Designing an antibody Fv against a Cytophagales nucleotidyltransferase domain-containing protein

This site asks a binder to cover nonpolar side chains on helices and strands while also satisfying the acidic, basic and hydroxyl groups beside them. Burying a polar group costs it contact with water, so close packing has to come with suitable partners. The target is a nucleotidyltransferase domain-containing protein from Cytophagales, possibly a single domain of it. All structures and binding effects here are computed, and none has been measured.

Target sequence: MTSLQQITSEFKQSMLRLYGDQLAQVILYGSYARGDYNAESDVDLAVVLHIERVERWREVERIAPVVVDLSVKYNCLISPIVLEASRLNGSQNLFIRHVRQEGIAL

Starting Fv: VH: QVQLQQPGAEVVKPGASVRLSCKASGYIFTEHRMNWVKQRPGQGLEWIGNIDPDDGDTNHNEKFKSKATLTADTSSSTAYMQLSSLTSDDSAVYYCARMNPFFYLLPYWGQGTTLTVSS VL: DVQMTQSPASLSVSVGETVTITCRASENSKYFNAWYQQKQGKSPQLLVYAAKVLFAGVPSRFSGSGSGTQYSLKINSLQSEDFGSYYCQHYYSYLTTFGSGTKLEIK

Predicted starting complex, target first:
Amino acid sequence: MTSLQQITSEFKQSMLRLYGDQLAQVILYGSYARGDYNAESDVDLAVVLHIERVERWREVERIAPVVVDLSVKYNCLISPIVLEASRLNGSQNLFIRHVRQEGIAL
Amino acid sequence: QVQLQQPGAEVVKPGASVRLSCKASGYIFTEHRMNWVKQRPGQGLEWIGNIDPDDGDTNHNEKFKSKATLTADTSSSTAYMQLSSLTSDDSAVYYCARMNPFFYLLPYWGQGTTLTVSS
Amino acid sequence: DVQMTQSPASLSVSVGETVTITCRASENSKYFNAWYQQKQGKSPQLLVYAAKVLFAGVPSRFSGSGSGTQYSLKINSLQSEDFGSYYCQHYYSYLTTFGSGTKLEIK
């Protein structure tokens, strides 16, 4: 199992514990999803929630201990974003569309 | 490889305006906010503001809200900062820096543009 | 506005010594504290984030600590390449603030 596979598996399991039924999916995107990463690339992740309105500050605080532990364990920058499932599916925002198109559901 | 390219120097006259540029490469420009930071000679770092290139949303340090106008051109992957009504206090190095979205970090910086406001 | 106090403003130290730099904010930073190093004539470089996590490639002689409104950067067994300026960063309510800086000079 590669370090990426270990990071993404551990991260997803932690999100399942934190959010339970509120977790819609975890998506890998960015250079690791495209395959053009290097040793200094972020591990870009989207945490998609079944909630009407994400208050990003609160969710970042909730997720931060997991990110800190994994970043120390694997010596890499892990960069999750948090968004609503409705925004992932319906938004015409260029970044969100890019996540939809190139992202890998974990 | 993330790169942020800035012109090395600009010389302008008091009272004028200037538009500083920051051309991004090595990542998808709309994925990350671009930040601007001022540093006067021999002094510390001062955060000016940031812009979300995707929708143009901005945040400003209140000190710079009337001085700096932030824009982005997604077709050229270039962020801009316009500084108006220039005085000698505006002479500084201006950095652009790409924000990491989770911890709001600035892991990638341009080399800075040295702005000299001189009559 | 967020008030930031970074101390000391400067230090004169020798290679091999241990230094501690402190930063205090008027608002709780939680996980949104970071430390940057800036060498003469260069752009700042990220050292520590989330109060205590080393950025990739940063030597283990650097360490961060703190919580709430008070944070520290420690450099154990200082090396010649560590001289320069150091800045803390806090993020609160959509705003980024830097500390006033600490200049680390060779004795």

Numbering is sequential along each chain and follows no antibody scheme. Binder residues are marked heavy or light, and all others belong to the target. Each step is compared with the template, the best design so far.

1. What follows from D to S at heavy position 54? In CDR-H2, the aspartate hydrogen-bonds to target N93 and the backbone of L94 and F95, and rests against L94. Prediction: Computed binding goes up, and this design becomes the template. Serine keeps only the N93 bond, while heavy T30 gains contact with L94. A small neutral group may cost less to shield from water than a carboxylate.

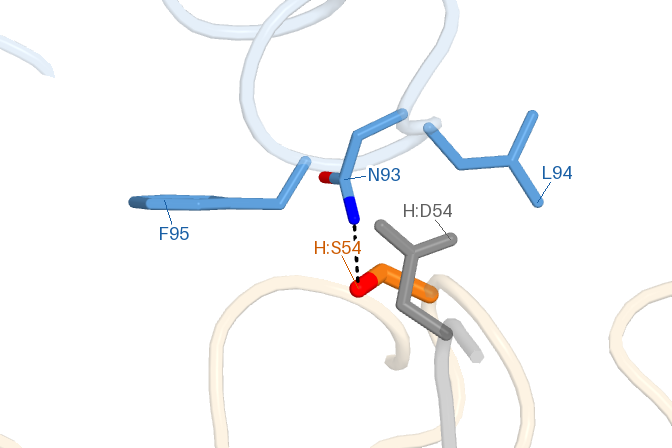
D to S at heavy position 54 beside N93, L94 and F95, with the old side chain gray, the new one orange and target residues blue. Each close-up shows one of several predicted models, with close polar atoms joined by dashes; only those that persist from model to model count as bonds in the text.

2. How does E to H at heavy position 31 fare? This CDR-H1 glutamate touches target Y29 and F95 and forms a salt bridge with R34, but lies near the acidic D44 and E102. Prediction: The design scores level with the template, which is kept. Histidine retains both aromatic contacts and adds packing and a hydrogen bond with H98. These gains, along with reduced repulsion, may offset the lost salt bridge.

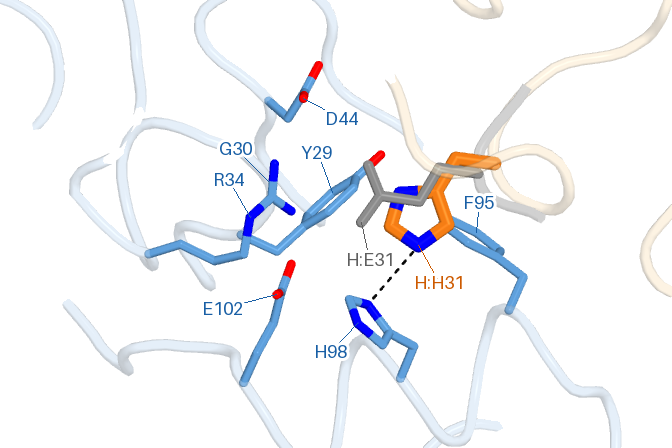
E to H at heavy position 31, with target Y29, R34, D44, F95, H98 and E102.

3. What is the effect of S to L at heavy position 54, where serine hydrogen-bonds to target N93? Prediction: The replacement is disfavored by the calculation and is dropped. Leucine lies against N93 and L94, but its side chain cannot form a hydrogen bond. The added packing apparently fails to repay that loss.

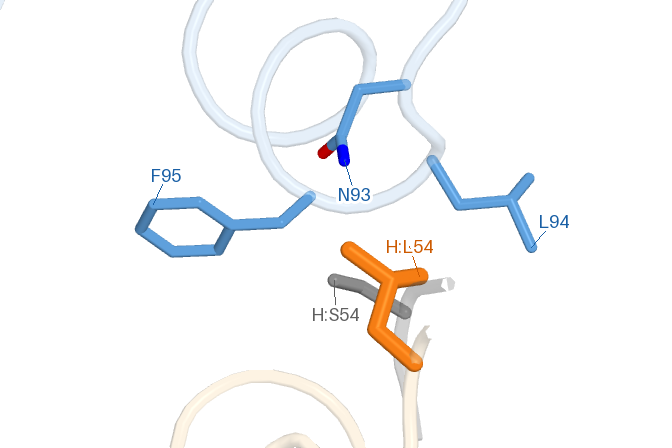
S to L at heavy position 54, with target N93, L94 and F95.

4. What happens when I to Q at heavy position 28 accompanies S to L at heavy position 54? The CDR-H1 isoleucine contacts target R34 and H98, and the serine bonds to N93. Prediction: The pair scores below the template and is set aside. Glutamine touches only H98, leucine touches only L94, and heavy T30 loses L94. Leucine is already disfavored alone, so the part played by glutamine is unclear.

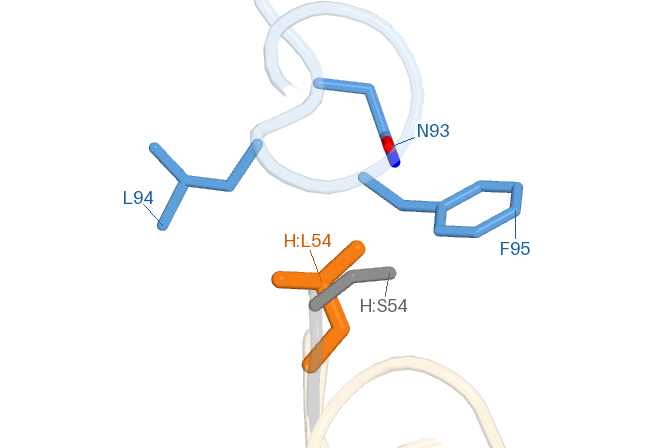
S to L at heavy position 54, one of the paired replacements, near target N93, L94 and F95.

5. How does the calculation treat Y to M at light position 49, a framework residue that rests on target L77? Prediction: Computed binding goes down, so tyrosine stays. Methionine still reaches L77, and light A56 gains E40, but packing is lost between heavy I28 and R34, light K30 and E61, and light V53 and V72. The rigid ring may help seat the wider interface in a way that a flexible chain cannot.

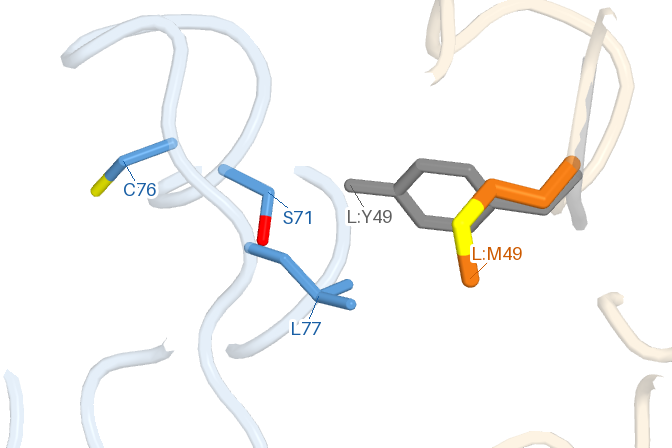
Y to M at light position 49, with target S71, C76 and L77.

6. What comes of Y to E at light position 49 together with Y to L at light position 94? The first tyrosine contacts target L77, while the second, in CDR-L3, has no stable partner. Prediction: The design scores far below the template and is discarded. Glutamate only grazes L77, and leucine finds no lasting contact. Heavy F103 gains A64 and light F55 gains L77, but heavy R98 loses its salt bridge with D42 and light V53 loses V72. A charge beside nonpolar L77 is a plausible cause, though neither replacement is isolated.

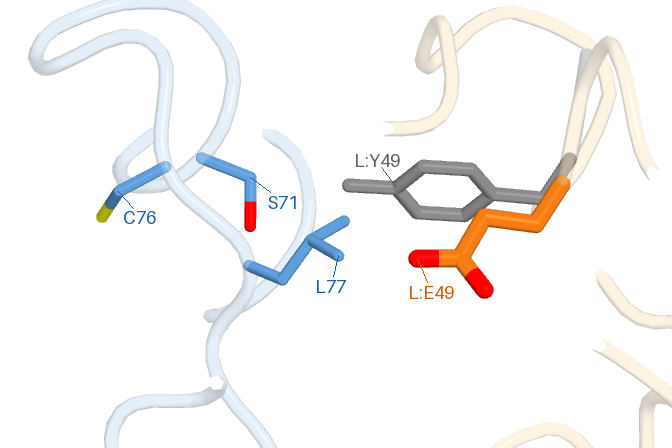
Y to E at light position 49, with target S71, C76 and L77.

7. How do E to V at heavy position 31 and S to I at heavy position 54 fare together? The glutamate touches target Y29 and F95 and pairs with R34, near D44 and E102; the serine bonds to N93. Prediction: Computed binding is about unchanged, and the template stands. Valine keeps only F95, and isoleucine makes no consistent contact. Heavy I28 trades R34 for Y29 and F95, light V53 gains S71, and heavy F102 loses S79. Repacking and relief of charge repulsion may balance the lost polar bonds.

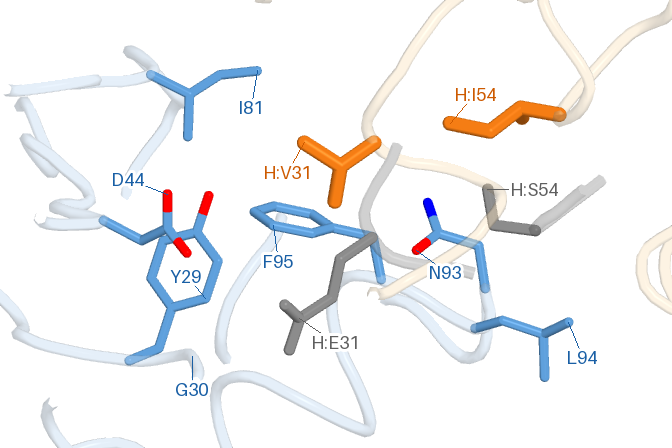
E to V at heavy position 31 and S to I at heavy position 54, with target Y29, D44, N93, L94 and F95.

8. What about Y to S at light position 91 with Y to Q at light position 94? Neither CDR-L3 tyrosine holds a steady contact in the current template. Prediction: The pair scores about the same and is not adopted. Serine has no regular partner, and glutamine merely brushes target R56. Little is lost or gained at the interface, which probably explains the tie.

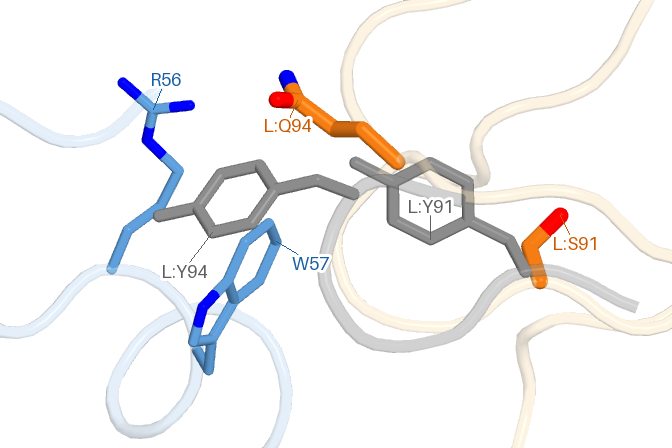
Y to S at light position 91 and Y to Q at light position 94, with target R56 and W57.

9. What follows from P to N at heavy position 101? This CDR-H3 proline sits against the target strand residues S79 and I81. Prediction: The replacement is favored by the calculation and enters the template. Asparagine keeps I81 and hydrogen-bonds to Y29, while heavy N100 gains contact with L77. The likely benefit is a polar bond that proline cannot offer, perhaps helped by a freer backbone.

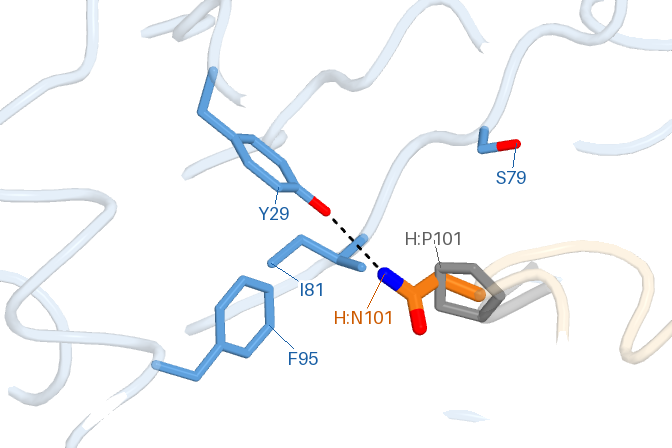
P to N at heavy position 101, with target Y29, S79, I81 and F95.

10. How does Y to N at heavy position 108 compare? This CDR-H3 tyrosine hydrogen-bonds to the backbone of target E40. Prediction: The calculation has no clear preference, so tyrosine remains. The shorter asparagine makes no persistent contact. Light A56 gains E40, while heavy E31 loses its R34 salt bridge and heavy Y104 loses W57. The contacts do not explain why these losses cost so little.

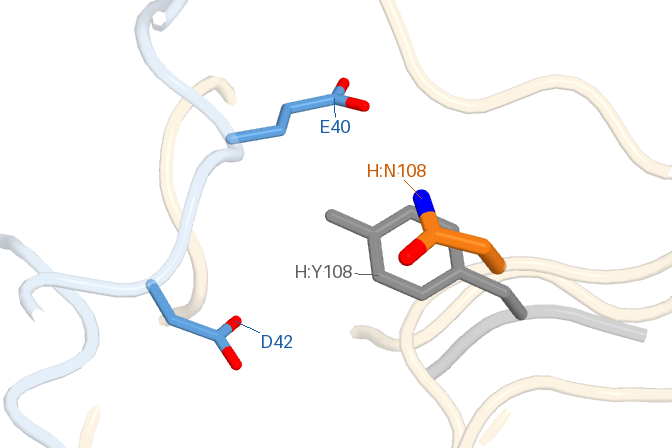
Y to N at heavy position 108, with target E40 and D42.

11. What does L to M at heavy position 105 do, where the CDR-H3 leucine only skims target L77? Prediction: Computed binding holds about level, and the template is unchanged. Methionine settles against L77, but heavy N100 loses both that contact and its bond to D42, and heavy N101 loses its bond to Y29. Closer packing seems to come at the expense of neighboring polar contacts.

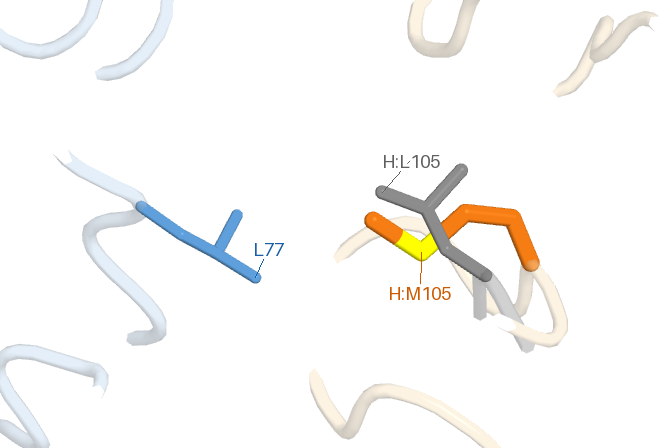
L to M at heavy position 105, with target L77.

12. What is the effect of Y to W at light position 31? This CDR-L1 tyrosine covers A64, P65 and V68 on a target helix. Prediction: The design scores alongside the template and is not carried forward. Tryptophan covers the same residues, and heavy F103 loses L77. The larger ring finds no new partner, suggesting that tyrosine is enough for this patch.

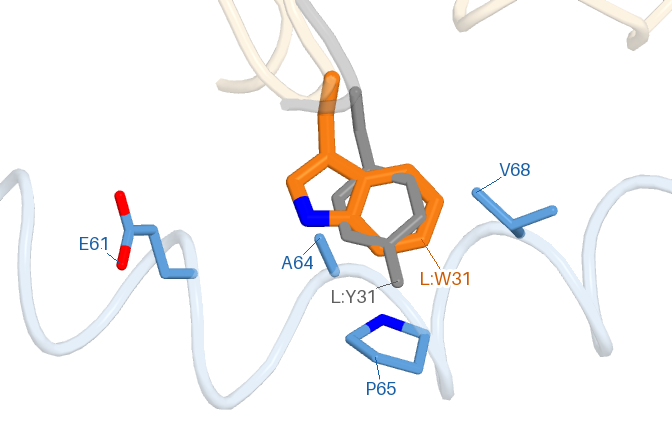
Y to W at light position 31, with target E61, A64, P65 and V68.

13. What happens with S to I at heavy position 54 plus Y to H at light position 91? In this template, the serine bonds to target N93 and touches F95, and the tyrosine lies against W57. Prediction: Computed binding goes down sharply, and both replacements are dropped. Isoleucine contacts L94 and F95 without the N93 bond, and histidine has no stable contact. Heavy Y104 also loses W57, heavy F103 loses L77, and heavy N101 loses its Y29 bond. Since isoleucine is tolerated in step 7, uncovering W57 may matter, but the pairing leaves the cause uncertain.

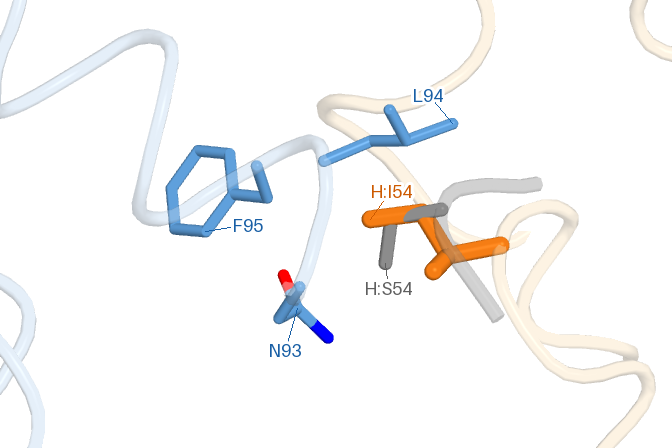
S to I at heavy position 54, with target N93, L94 and F95.

14. How does N to R at heavy position 100 fare? This CDR-H3 asparagine hydrogen-bonds to target D42 and S79 and touches L77. Prediction: It scores below the template, so asparagine stays. Arginine keeps L77 and S79, bonds to the I78 backbone and forms a salt bridge with D42, while heavy R98 loses its own bridge to D42. Packing also shifts elsewhere: heavy F103 trades L77 for A64, and heavy E31 loses Y29. The two arginines may compete for one carboxylate, leaving a charge poorly paired.

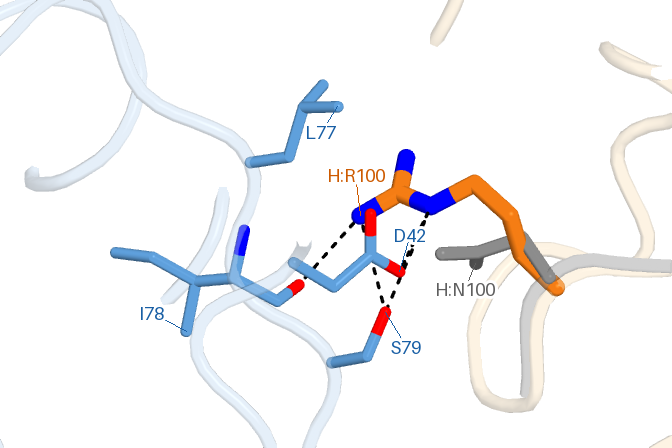
N to R at heavy position 100, with target D42, L77, I78 and S79.

15. What comes of H to Y at heavy position 32 with Y to F at light position 91? The CDR-H1 histidine hardly reaches target D42, and the light-chain tyrosine rests on W57. Prediction: The pair is favored by the calculation, and both join the template. Heavy Y32 lies against D44 and hydrogen-bonds to it, light F91 keeps W57, and heavy F103 loses L77. The new bond is a plausible source of the gain, although neither replacement is tested alone.

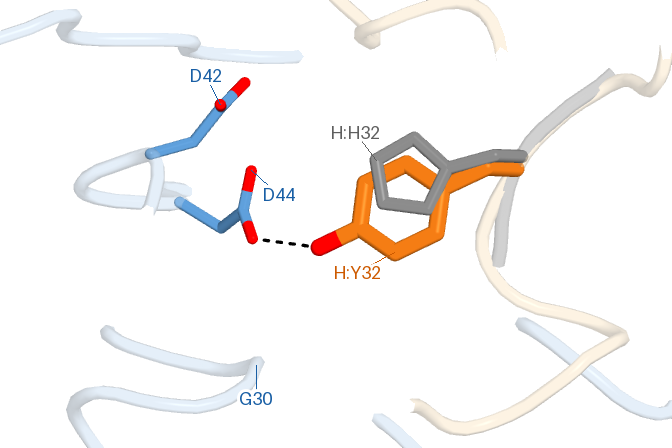
H to Y at heavy position 32, with target G30, D42 and D44.

16. What follows from T to I at heavy position 30 with Y to D at light position 94? The CDR-H1 threonine touches target L94, and the tyrosine now bonds to R56 and contacts W57. Prediction: Computed binding goes up, and both are kept. Isoleucine maintains the contact with target L94, while aspartate gives up W57 and forms a salt bridge with R56. A better nonpolar match, the charge pair or both could be responsible.

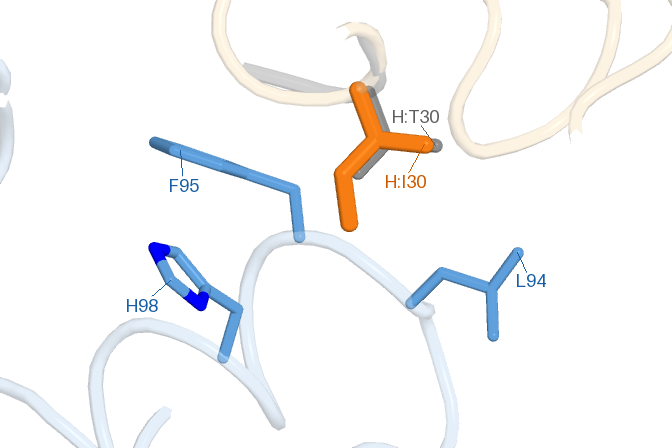
T to I at heavy position 30, with target L94, F95 and H98.

The best design overall comes from step 16 and carries heavy I30, Y32, S54 and N101 with light F91 and D94. It scores far above the starting Fv, and its interface is predicted with confidence.

Final Fv: VH: QVQLQQPGAEVVKPGASVRLSCKASGYIFIEYRMNWVKQRPGQGLEWIGNIDPSDGDTNHNEKFKSKATLTADTSSSTAYMQLSSLTSDDSAVYYCARMNNFFYLLPYWGQGTTLTVSS VL: DVQMTQSPASLSVSVGETVTITCRASENSKYFNAWYQQKQGKSPQLLVYAAKVLFAGVPSRFSGSGSGTQYSLKINSLQSEDFGSYYCQHFYSDLTTFGSGTKLEIK

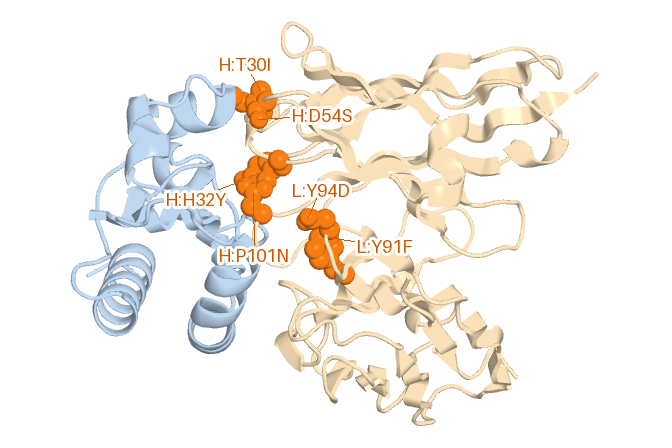
The whole final complex, with the target pale blue, the binder pale orange and side chains that differ from the start as orange spheres.

For this target, the predictions favor aromatic cover over the nonpolar surface. Heavy F102 and F103 and light Y31 and F32 cover the helical face from W57 to V68, although of these only light position 31 is varied, with no gain from a larger ring. Light Y49 suits L77, and light F91 joins heavy Y104 against W57.

Around that surface, the predictions favor well-placed polar partners: a small hydroxyl at heavy 54 for N93, and neutral amides at heavy 100 and 101 for S79 and Y29, with heavy R98 left to pair with D42. Tyrosine at heavy 32 for D44, a nonpolar side chain at heavy 30 for target L94, and an acid at light 94 for R56 are supported only as members of pairs, as is light F91. Heavy positions 31, 105 and 108 tolerate the replacements tried, without gain.

The predictions argue against leucine at heavy 54, giving up the ring at light 49, a second arginine beside D42, and combining heavy I54 with light H91. They suggest judging any added contact together with what its neighbors lose.